An antibody Fv against a DUF6265 domain from Hyphomonas

A tyrosine, with its large ring and polar tip, lies on one strand of the DUF6265 domain-containing protein from Hyphomonas sp. Around it are strands rich in small and nonpolar residues, bordered by loops that carry several acidic side chains. This surface was the target for an antibody Fv. All structures and binding outcomes described here were computed, and none was measured in an assay.

The target sequence was: MARLAAGLAALAAACSTTPEAAPAHPLGWLSGCWESEAGDYREIWSAPDHGYLFGYALALKEGAPVFFEQMRIDSGEMFVLSAYPAGKGPFPFPEYSVTGTSVVFANPDHDYPQMIAYAREGDRMSAAISLADGSKEQNFALRRCAG

The starting Fv was: VH: QVQLQQSGAELVKPGASVKLSCKASGYFSTFTLFYWVKQRPGQGLEWIGEIFPVFGTTNFNEKFKSKATLTVDKSSSTAYMQLSSLTSEDSAVYYCTRIFASDYWGQGTLVTVSA VL: DIQMTQSPASLSVSVGETVTITCRASENIYNRLAWYQQKQGKSPQLLVYAASRLADGVPSRFSGSGSGTQYSLKINSLQSEDFGSYYCQHLYGDSSTFGGGTKLEIK

Co-folded model of the target and the binder:
Amino acid sequence: MARLAAGLAALAAACSTTPEAAPAHPLGWLSGCWESEAGDYREIWSAPDHGYLFGYALALKEGAPVFFEQMRIDSGEMFVLSAYPAGKGPFPFPEYSVTGTSVVFANPDHDYPQMIAYAREGDRMSAAISLADGSKEQNFALRRCAG
Amino acid sequence: QVQLQQSGAELVKPGASVKLSCKASGYFSTFTLFYWVKQRPGQGLEWIGEIFPVFGTTNFNEKFKSKATLTVDKSSSTAYMQLSSLTSEDSAVYYCTRIFASDYWGQGTLVTVSA
Amino acid sequence: DIQMTQSPASLSVSVGETVTITCRASENIYNRLAWYQQKQGKSPQLLVYAASRLADGVPSRFSGSGSGTQYSLKINSLQSEDFGSYYCQHLYGDSSTFGGGTKLEIK
Repeated sequence: MARLAAGLAALAAACSTTPEAAPAHPLGWLSGCWESEAGDYREIWSAPDHGYLFGYALALKEGAPVFFEQMRIDSGEMFVLSAYPAGKGPFPFPEYSVTGTSVVFANPDHDYPQMIAYAREGDRMSAAISLADGSKEQNFALRRCAG
Repeated sequence: QVQLQQSGAELVKPGASVKLSCKASGYFSTFTLFYWVKQRPGQGLEWIGEIFPVFGTTNFNEKFKSKATLTVDKSSSTAYMQLSSLTSEDSAVYYCTRIFASDYWGQGTLVTVSA
Repeated sequence: DIQMTQSPASLSVSVGETVTITCRASENIYNRLAWYQQKQGKSPQLLVYAASRLADGVPSRFSGSGSGTQYSLKINSLQSEDFGSYYCQHLYGDSSTFGGGTKLEIK
């Protein structure tokens, strides 16, 4: 019984050839463990599961945690990122745009951030937060976690 | 409010190349997609392609993949589209735009390809 | 690429009538659909995004609806300033496609 998930993944990988249509969740590229070059920031996203992605972020200073955040993406008519900084929230950020390798979530009524964005290229992920007009942008260059 | 200012009209010969510009007023987010749209006289709109400034990555309508090259200069908040090997079929108005909820369309640039 | 089939191609109507323009996508676009109005000689202007959300400053007589592969733009009680061309656009995945357009003319 527990082997159905492994078998389905193996069959998808074995049967998947180019030019396969996009059968996967549009944000499936977000999943995985992502860390900054310095190793002081990590962000983890689950694989899509029944239309949800669950995530968390951890910031370190001198090896000790100084900030954490939990997140969930819901896959209704449009995606909504719910942020729980330090366990507080939710602070919802509805989808503003999505491509095959990027997503922007926006809430213009929030103080800061008003936009949360992700973009992927290969084993690199870029994340950003900003105001709705894109000002006060802070960027986070991330890579796959080591090990 | 962001506004997009496009470069002026171009009159060019077949076989030449042209580089069109689209300057955003104010600041320039690395996560704001810019894309370009073609409209021939009396015709509909055609999506050409898009550029994502954070990586400089692009996606194209297959029809334009060998025709158009997209770049961005973050320091000047300017997106560029180069059109190569021009033919009369490339005579059109070209718009740049951004994918956000407000009116972020440029005014259009007329390109006329004439022998 | 996902194809967008827009109908009708043209429509002659009178002020005060109700108009419906439709777009069909060749595959599910998950409500990532925009509607634009274009007046002759002008840039397109966004009317609706995310299939049903009205852009800022757009009159409430405009409404968008639909899901999956079928989408509509409705204009209630047409005004003289509403004549022009209308386009749908999908914004799903790594590409985008406009519908062929609908020219809305005064009868």

Residues are numbered sequentially along each chain, not by an antibody scheme. Each variant was made from, and compared with, the best design so far, called the reference. The first reference was the starting Fv, which could not be placed reliably on the target.

Heavy-chain I99R, in CDR-H3, was predicted to stabilize the complex. The Fv now took up a defined position, with the backbone of R99 hydrogen bonded to target Y96. Isoleucine has the same backbone groups, so the side chain presumably helped indirectly, perhaps by settling the loop or by suiting an acidic surface. This variant became the reference.

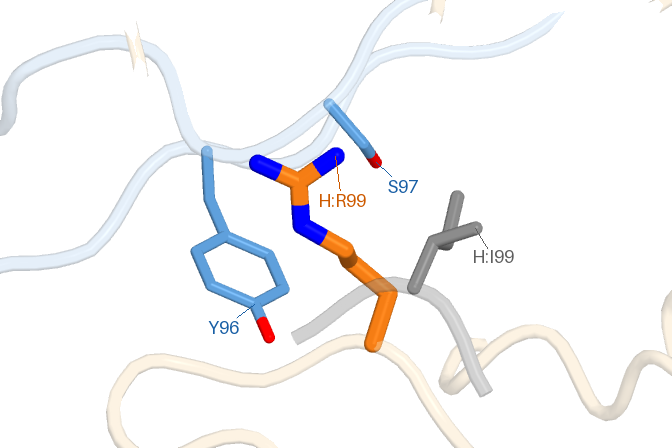
Heavy-chain I99R near target Y96 and S97, with the old side chain in gray, the new one in orange and target residues in blue. Each close-up shows one of several predicted models, with close polar atoms joined by dashes; the text goes by what most predictions agree on, which may be fewer bonds.

Light-chain L91Y, in CDR-L3, gave a much poorer predicted binder. The leucine had only grazed target V98, and with tyrosine the complex lost its defined arrangement. A light contact evidently did not mean spare room, and the rigid ring may have crowded the interface or neighboring loops.

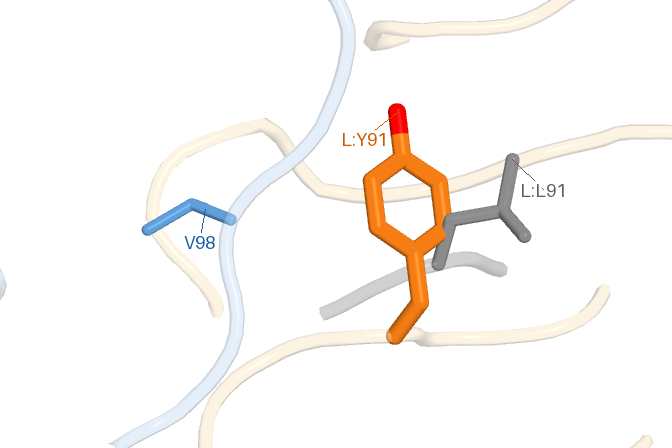
Light-chain L91Y beside target V98.

Light-chain N31W, in CDR-L1, was predicted to destabilize the complex. The asparagine had formed a hydrogen bond with target E77, whereas the tryptophan variant had no dependable placement. A bulky, largely nonpolar indole was probably a poor partner for this carboxylate.

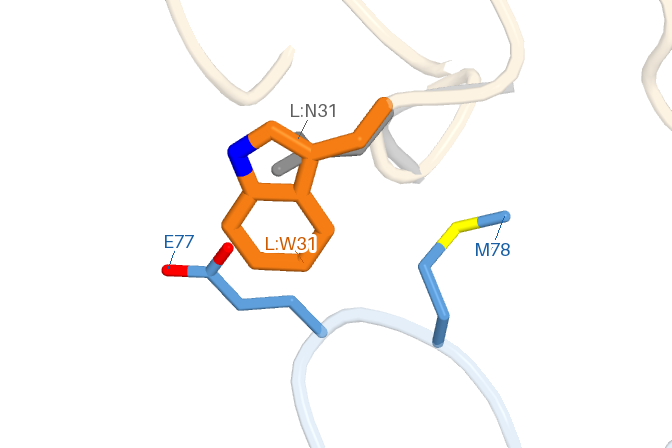
Light-chain N31W with target E77 and M78.

With heavy-chain T30Q, in CDR-H1, predicted binding was about the same. The threonine had hydrogen bonded to target E137 through both backbone and side chain, and also to target N139. Glutamine kept only the link to N139, which suggested that the bonds to E137 from this position were dispensable. The reference kept its threonine.

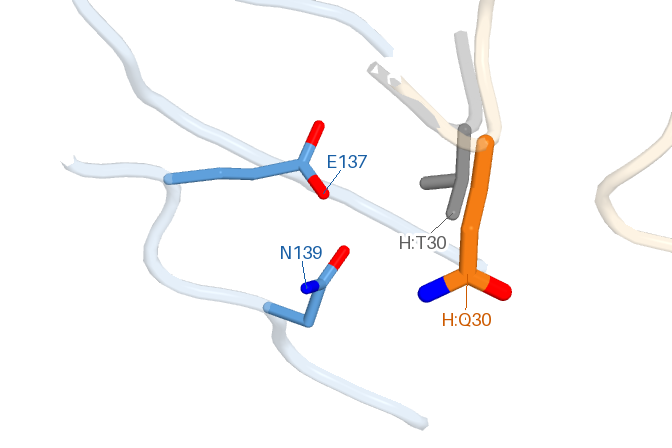
Heavy-chain T30Q with target E137 and N139.

Heavy-chain F28M, in the same loop, left the predicted stability essentially unchanged. The phenylalanine had brushed target E137, and methionine made no persistent contact. The ring seemed to contribute little to recognition, and the mutation was not kept.

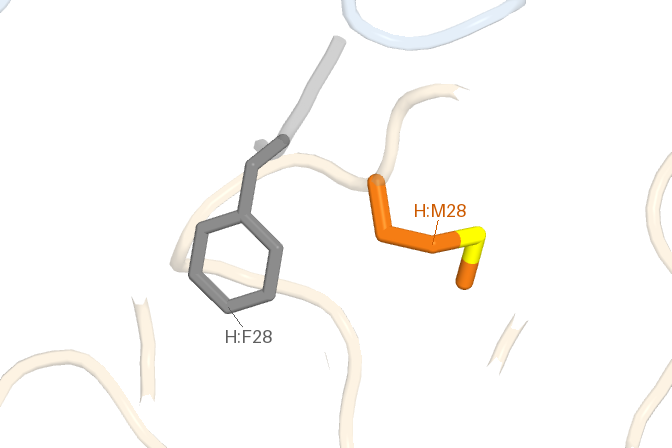
Heavy-chain F28M, with no target residue close enough to be drawn.

Heavy-chain A101S, in CDR-H3, produced a poorer predicted binder. The backbone of the alanine had hydrogen bonded to target Y96, but with serine the Fv could no longer be positioned with certainty. Serine could in principle make the same bond, so the contacts left the result unexplained. Its hydroxyl may have lacked a partner or disturbed the loop.

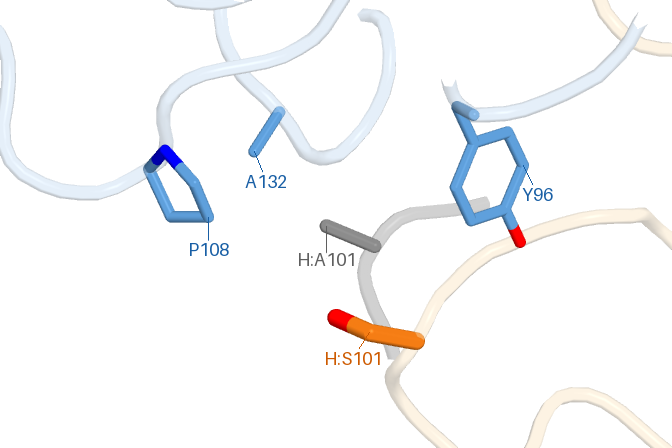
Heavy-chain A101S, laid onto the earlier design's pose, with target Y96, P108 and A132.

The pair heavy-chain S29E/light-chain R53F was predicted to destabilize the complex greatly. The serine, in CDR-H1, had hydrogen bonded to target E137, and the arginine, in CDR-L2, had lain at the edge of target P94. The variant had no well-defined binding mode. Placing a carboxylate beside E137 was a plausible cause, but a positive charge was removed at the same time, and the effects could not be separated.

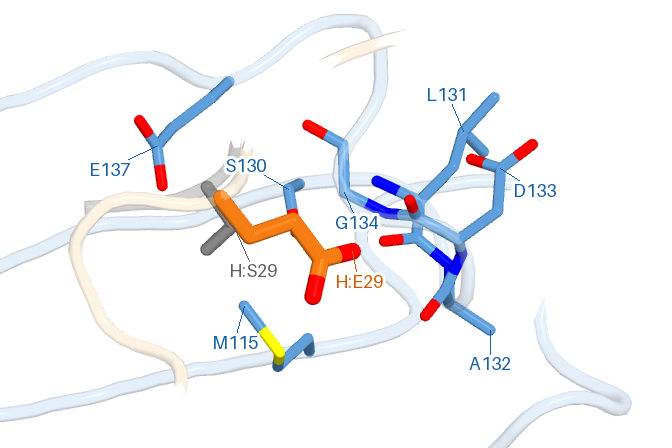
Heavy-chain S29E, laid onto the earlier design's pose, among target residues including M115, D133 and E137.

Light-chain G93Y, in CDR-L3, made a better predicted binder. Glycine had made only glancing contact with target V98 and T99, while the tyrosine reached target P26 and lay against it. Aromatic rings pair well with proline, and this added surface apparently outweighed the loss of the hydrogen bond between heavy-chain T30 and target N139. The mutation joined heavy-chain I99R in the reference.

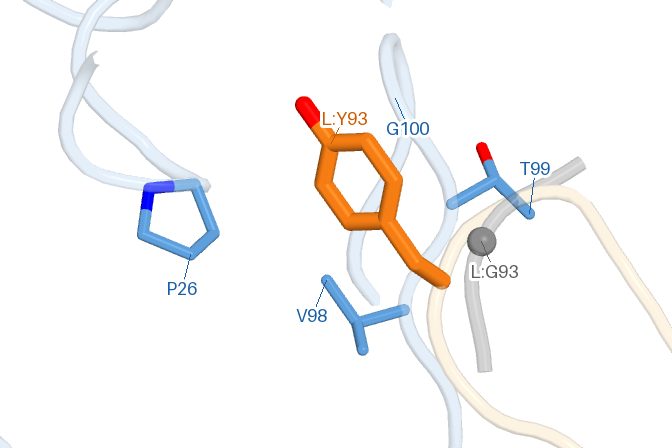
Light-chain G93Y with target P26, V98, T99 and G100.

Heavy-chain L33V, in CDR-H1, made no appreciable difference to predicted binding. Both side chains only skimmed target T99. Elsewhere, heavy-chain R99 shifted its packing from target Y96 to target S97, seemingly an even exchange. The leucine was retained.

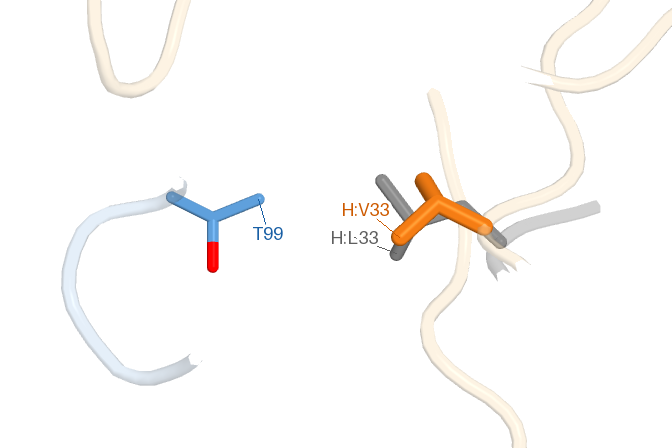
Heavy-chain L33V near target T99.

The pair heavy-chain F31H/light-chain N31K was predicted to stabilize the complex greatly. In CDR-H1, the phenylalanine had covered target A117, Y118, A119 and S126 through A128. Histidine gave up Y118 and A119, kept the rest, and added hydrogen bonds to target S126 and N139. An imidazole suits such a patch, since it can lie flat over alanines while its nitrogens engage polar neighbors.

In CDR-L1, the asparagine had by this stage rested against target M78. Lysine laid its long side chain along both M78 and target E77 and formed a salt bridge with the latter, offering a complementary charge that tryptophan had lacked. Heavy-chain F55 also gained contact with target R124. Neither mutation was tried alone, so the predicted gain belonged to the pair, and both entered the reference.

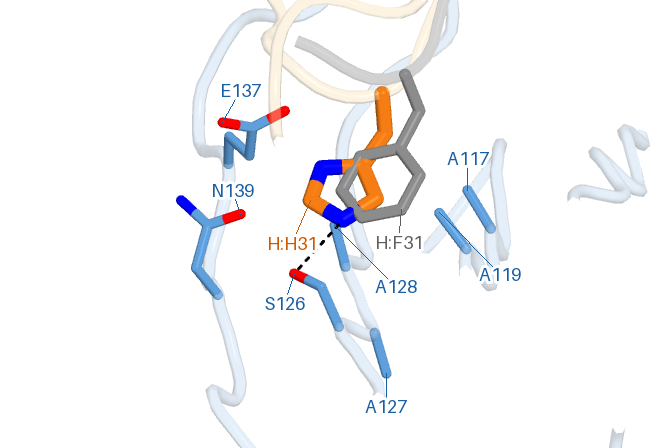
Heavy-chain F31H with target residues including A117, S126, A128 and N139.

Heavy-chain T30E was a poorer predicted binder than this reference. The threonine now made only slight contact with target E137 and N139, and glutamate retained just a marginal approach to E137. Since the similarly sized but neutral glutamine had been tolerated in an earlier reference, repulsion between carboxylates was a reasonable explanation.

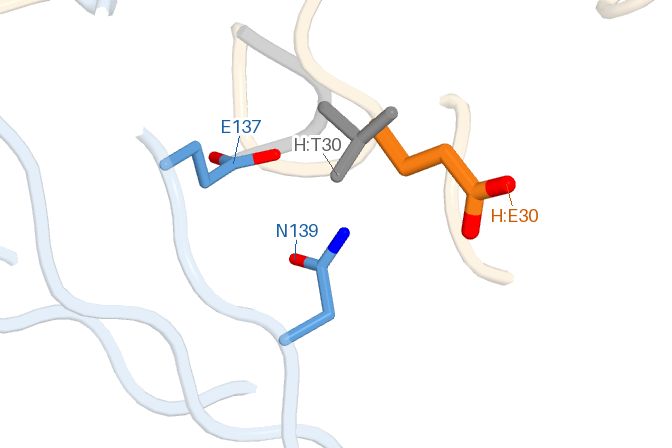
Heavy-chain T30E with target E137 and N139.

Heavy-chain T30Y was predicted to destabilize the complex. Like threonine, the tyrosine stayed at the fringe of target E137 and N139, and heavy-chain A101 gained contact with target A132. These contacts did not account for the outcome. Taken together, the variants at this position suggested a preference for a neutral polar residue without a large ring.

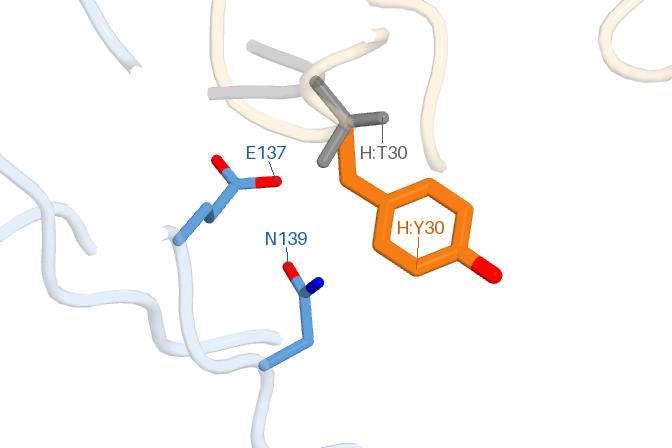
Heavy-chain T30Y with target E137 and N139.

Light-chain Y93Q yielded a far poorer predicted binder. In this reference the tyrosine lay across target P26, V98 and T99. Glutamine lost P26 and only grazed V98 and T99, much as the original glycine had. The position therefore appeared to need a broad surface, which a flexible amide could not supply.

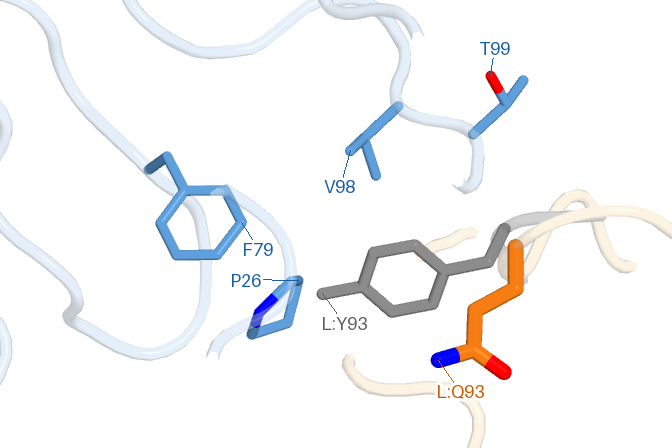
Light-chain Y93Q with target P26, F79, V98 and T99.

For light-chain Y30F, in CDR-L1, the prediction was a less stable complex. The tyrosine had pressed against target E77, whereas phenylalanine made only slight contact with E77 and target M78. Light-chain R32 also lost its packing against target V98. Although no hydrogen bond was seen from the tyrosine hydroxyl, it may have suited the acidic surroundings and helped to seat the loop.

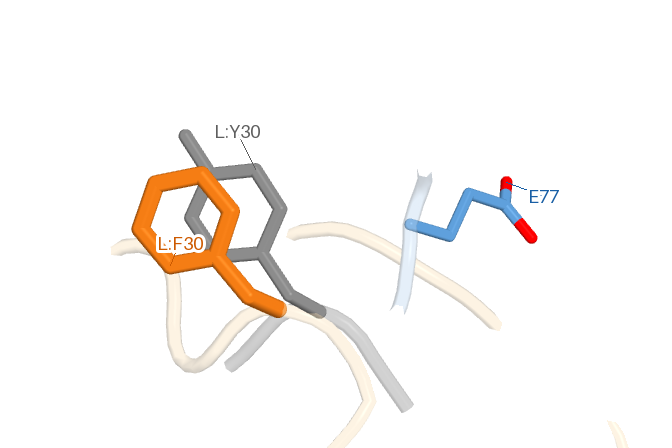
Light-chain Y30F beside target E77.

The pair heavy-chain N59V/light-chain Y93W was predicted to destabilize the complex markedly. Heavy-chain position 59, in CDR-H2, had no lasting contact with the target as either residue. Tryptophan kept the contacts with target P26 and V98 but lost T99, and light-chain R32 no longer lay against V98. The larger ring may have fitted less well, but an indirect effect of the valine could not be excluded.

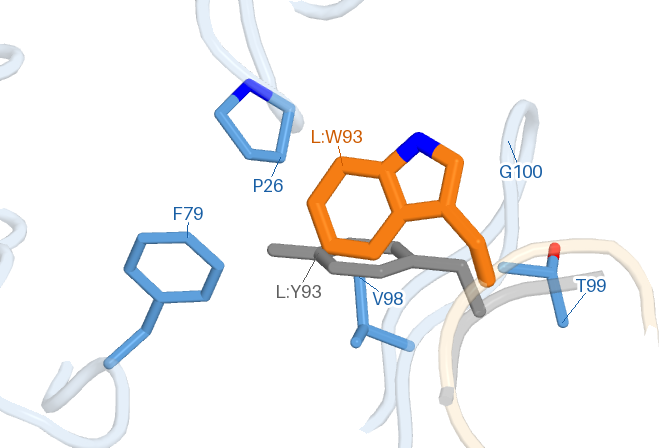
Light-chain Y93W with target P26, F79, V98, T99 and G100.

The best design overall carried heavy-chain F31H/I99R and light-chain N31K/G93Y. It was a far better predicted binder than the starting Fv, and its modelled interface was well defined.

Its sequence was: VH: QVQLQQSGAELVKPGASVKLSCKASGYFSTHTLFYWVKQRPGQGLEWIGEIFPVFGTTNFNEKFKSKATLTVDKSSSTAYMQLSSLTSEDSAVYYCTRRFASDYWGQGTLVTVSA VL: DIQMTQSPASLSVSVGETVTITCRASENIYKRLAWYQQKQGKSPQLLVYAASRLADGVPSRFSGSGSGTQYSLKINSLQSEDFGSYYCQHLYYDSSTFGGGTKLEIK

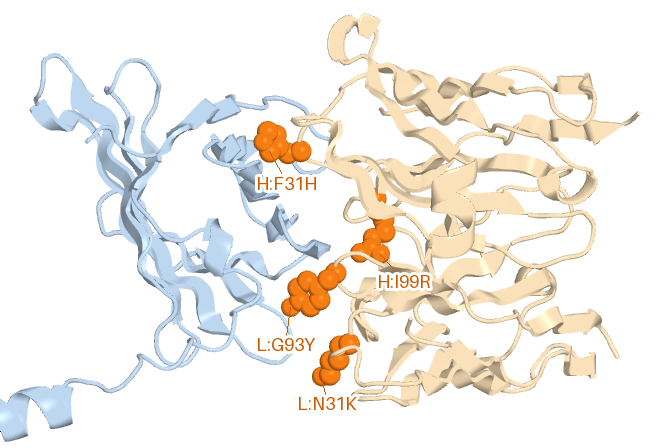
The final complex, with the target in pale blue, the Fv in pale orange and the side chains that differ from the start as orange spheres.

At target Y96, the predictions favored a CDR-H3 with arginine at heavy-chain position 99 and alanine at 101. The backbones of heavy-chain F100 and A101 hydrogen bonded to Y96, while heavy-chain R99 and light-chain Y49 lay against it. Over target A117 and S126 through A128 they favored a flat ring, and the best design placed a hydrogen-bonding histidine there at heavy-chain position 31. Heavy-chain F52 and F55 covered the adjoining surface around target A119, although they were never varied.

Around target E77 and E95, the favored arrangement was polar and positively charged, with light-chain Y30 against E77 and salt bridges from light-chain K31 to E77 and R32 to E95. Target P26, V98 and T99 were best matched by tyrosine at light-chain position 93. Near target E137, small neutral hydroxyl residues served at heavy-chain positions 29 and 30, while heavy-chain positions 28 and 33 tolerated conservative changes.

The predictions argued against negative charge beside target E137, against the large rings tried at heavy-chain position 30 and light-chain positions 31 and 91, and against removing the ring of light-chain Y93. They also disfavored changes as small as a hydroxyl added at heavy-chain A101 or taken from light-chain Y30.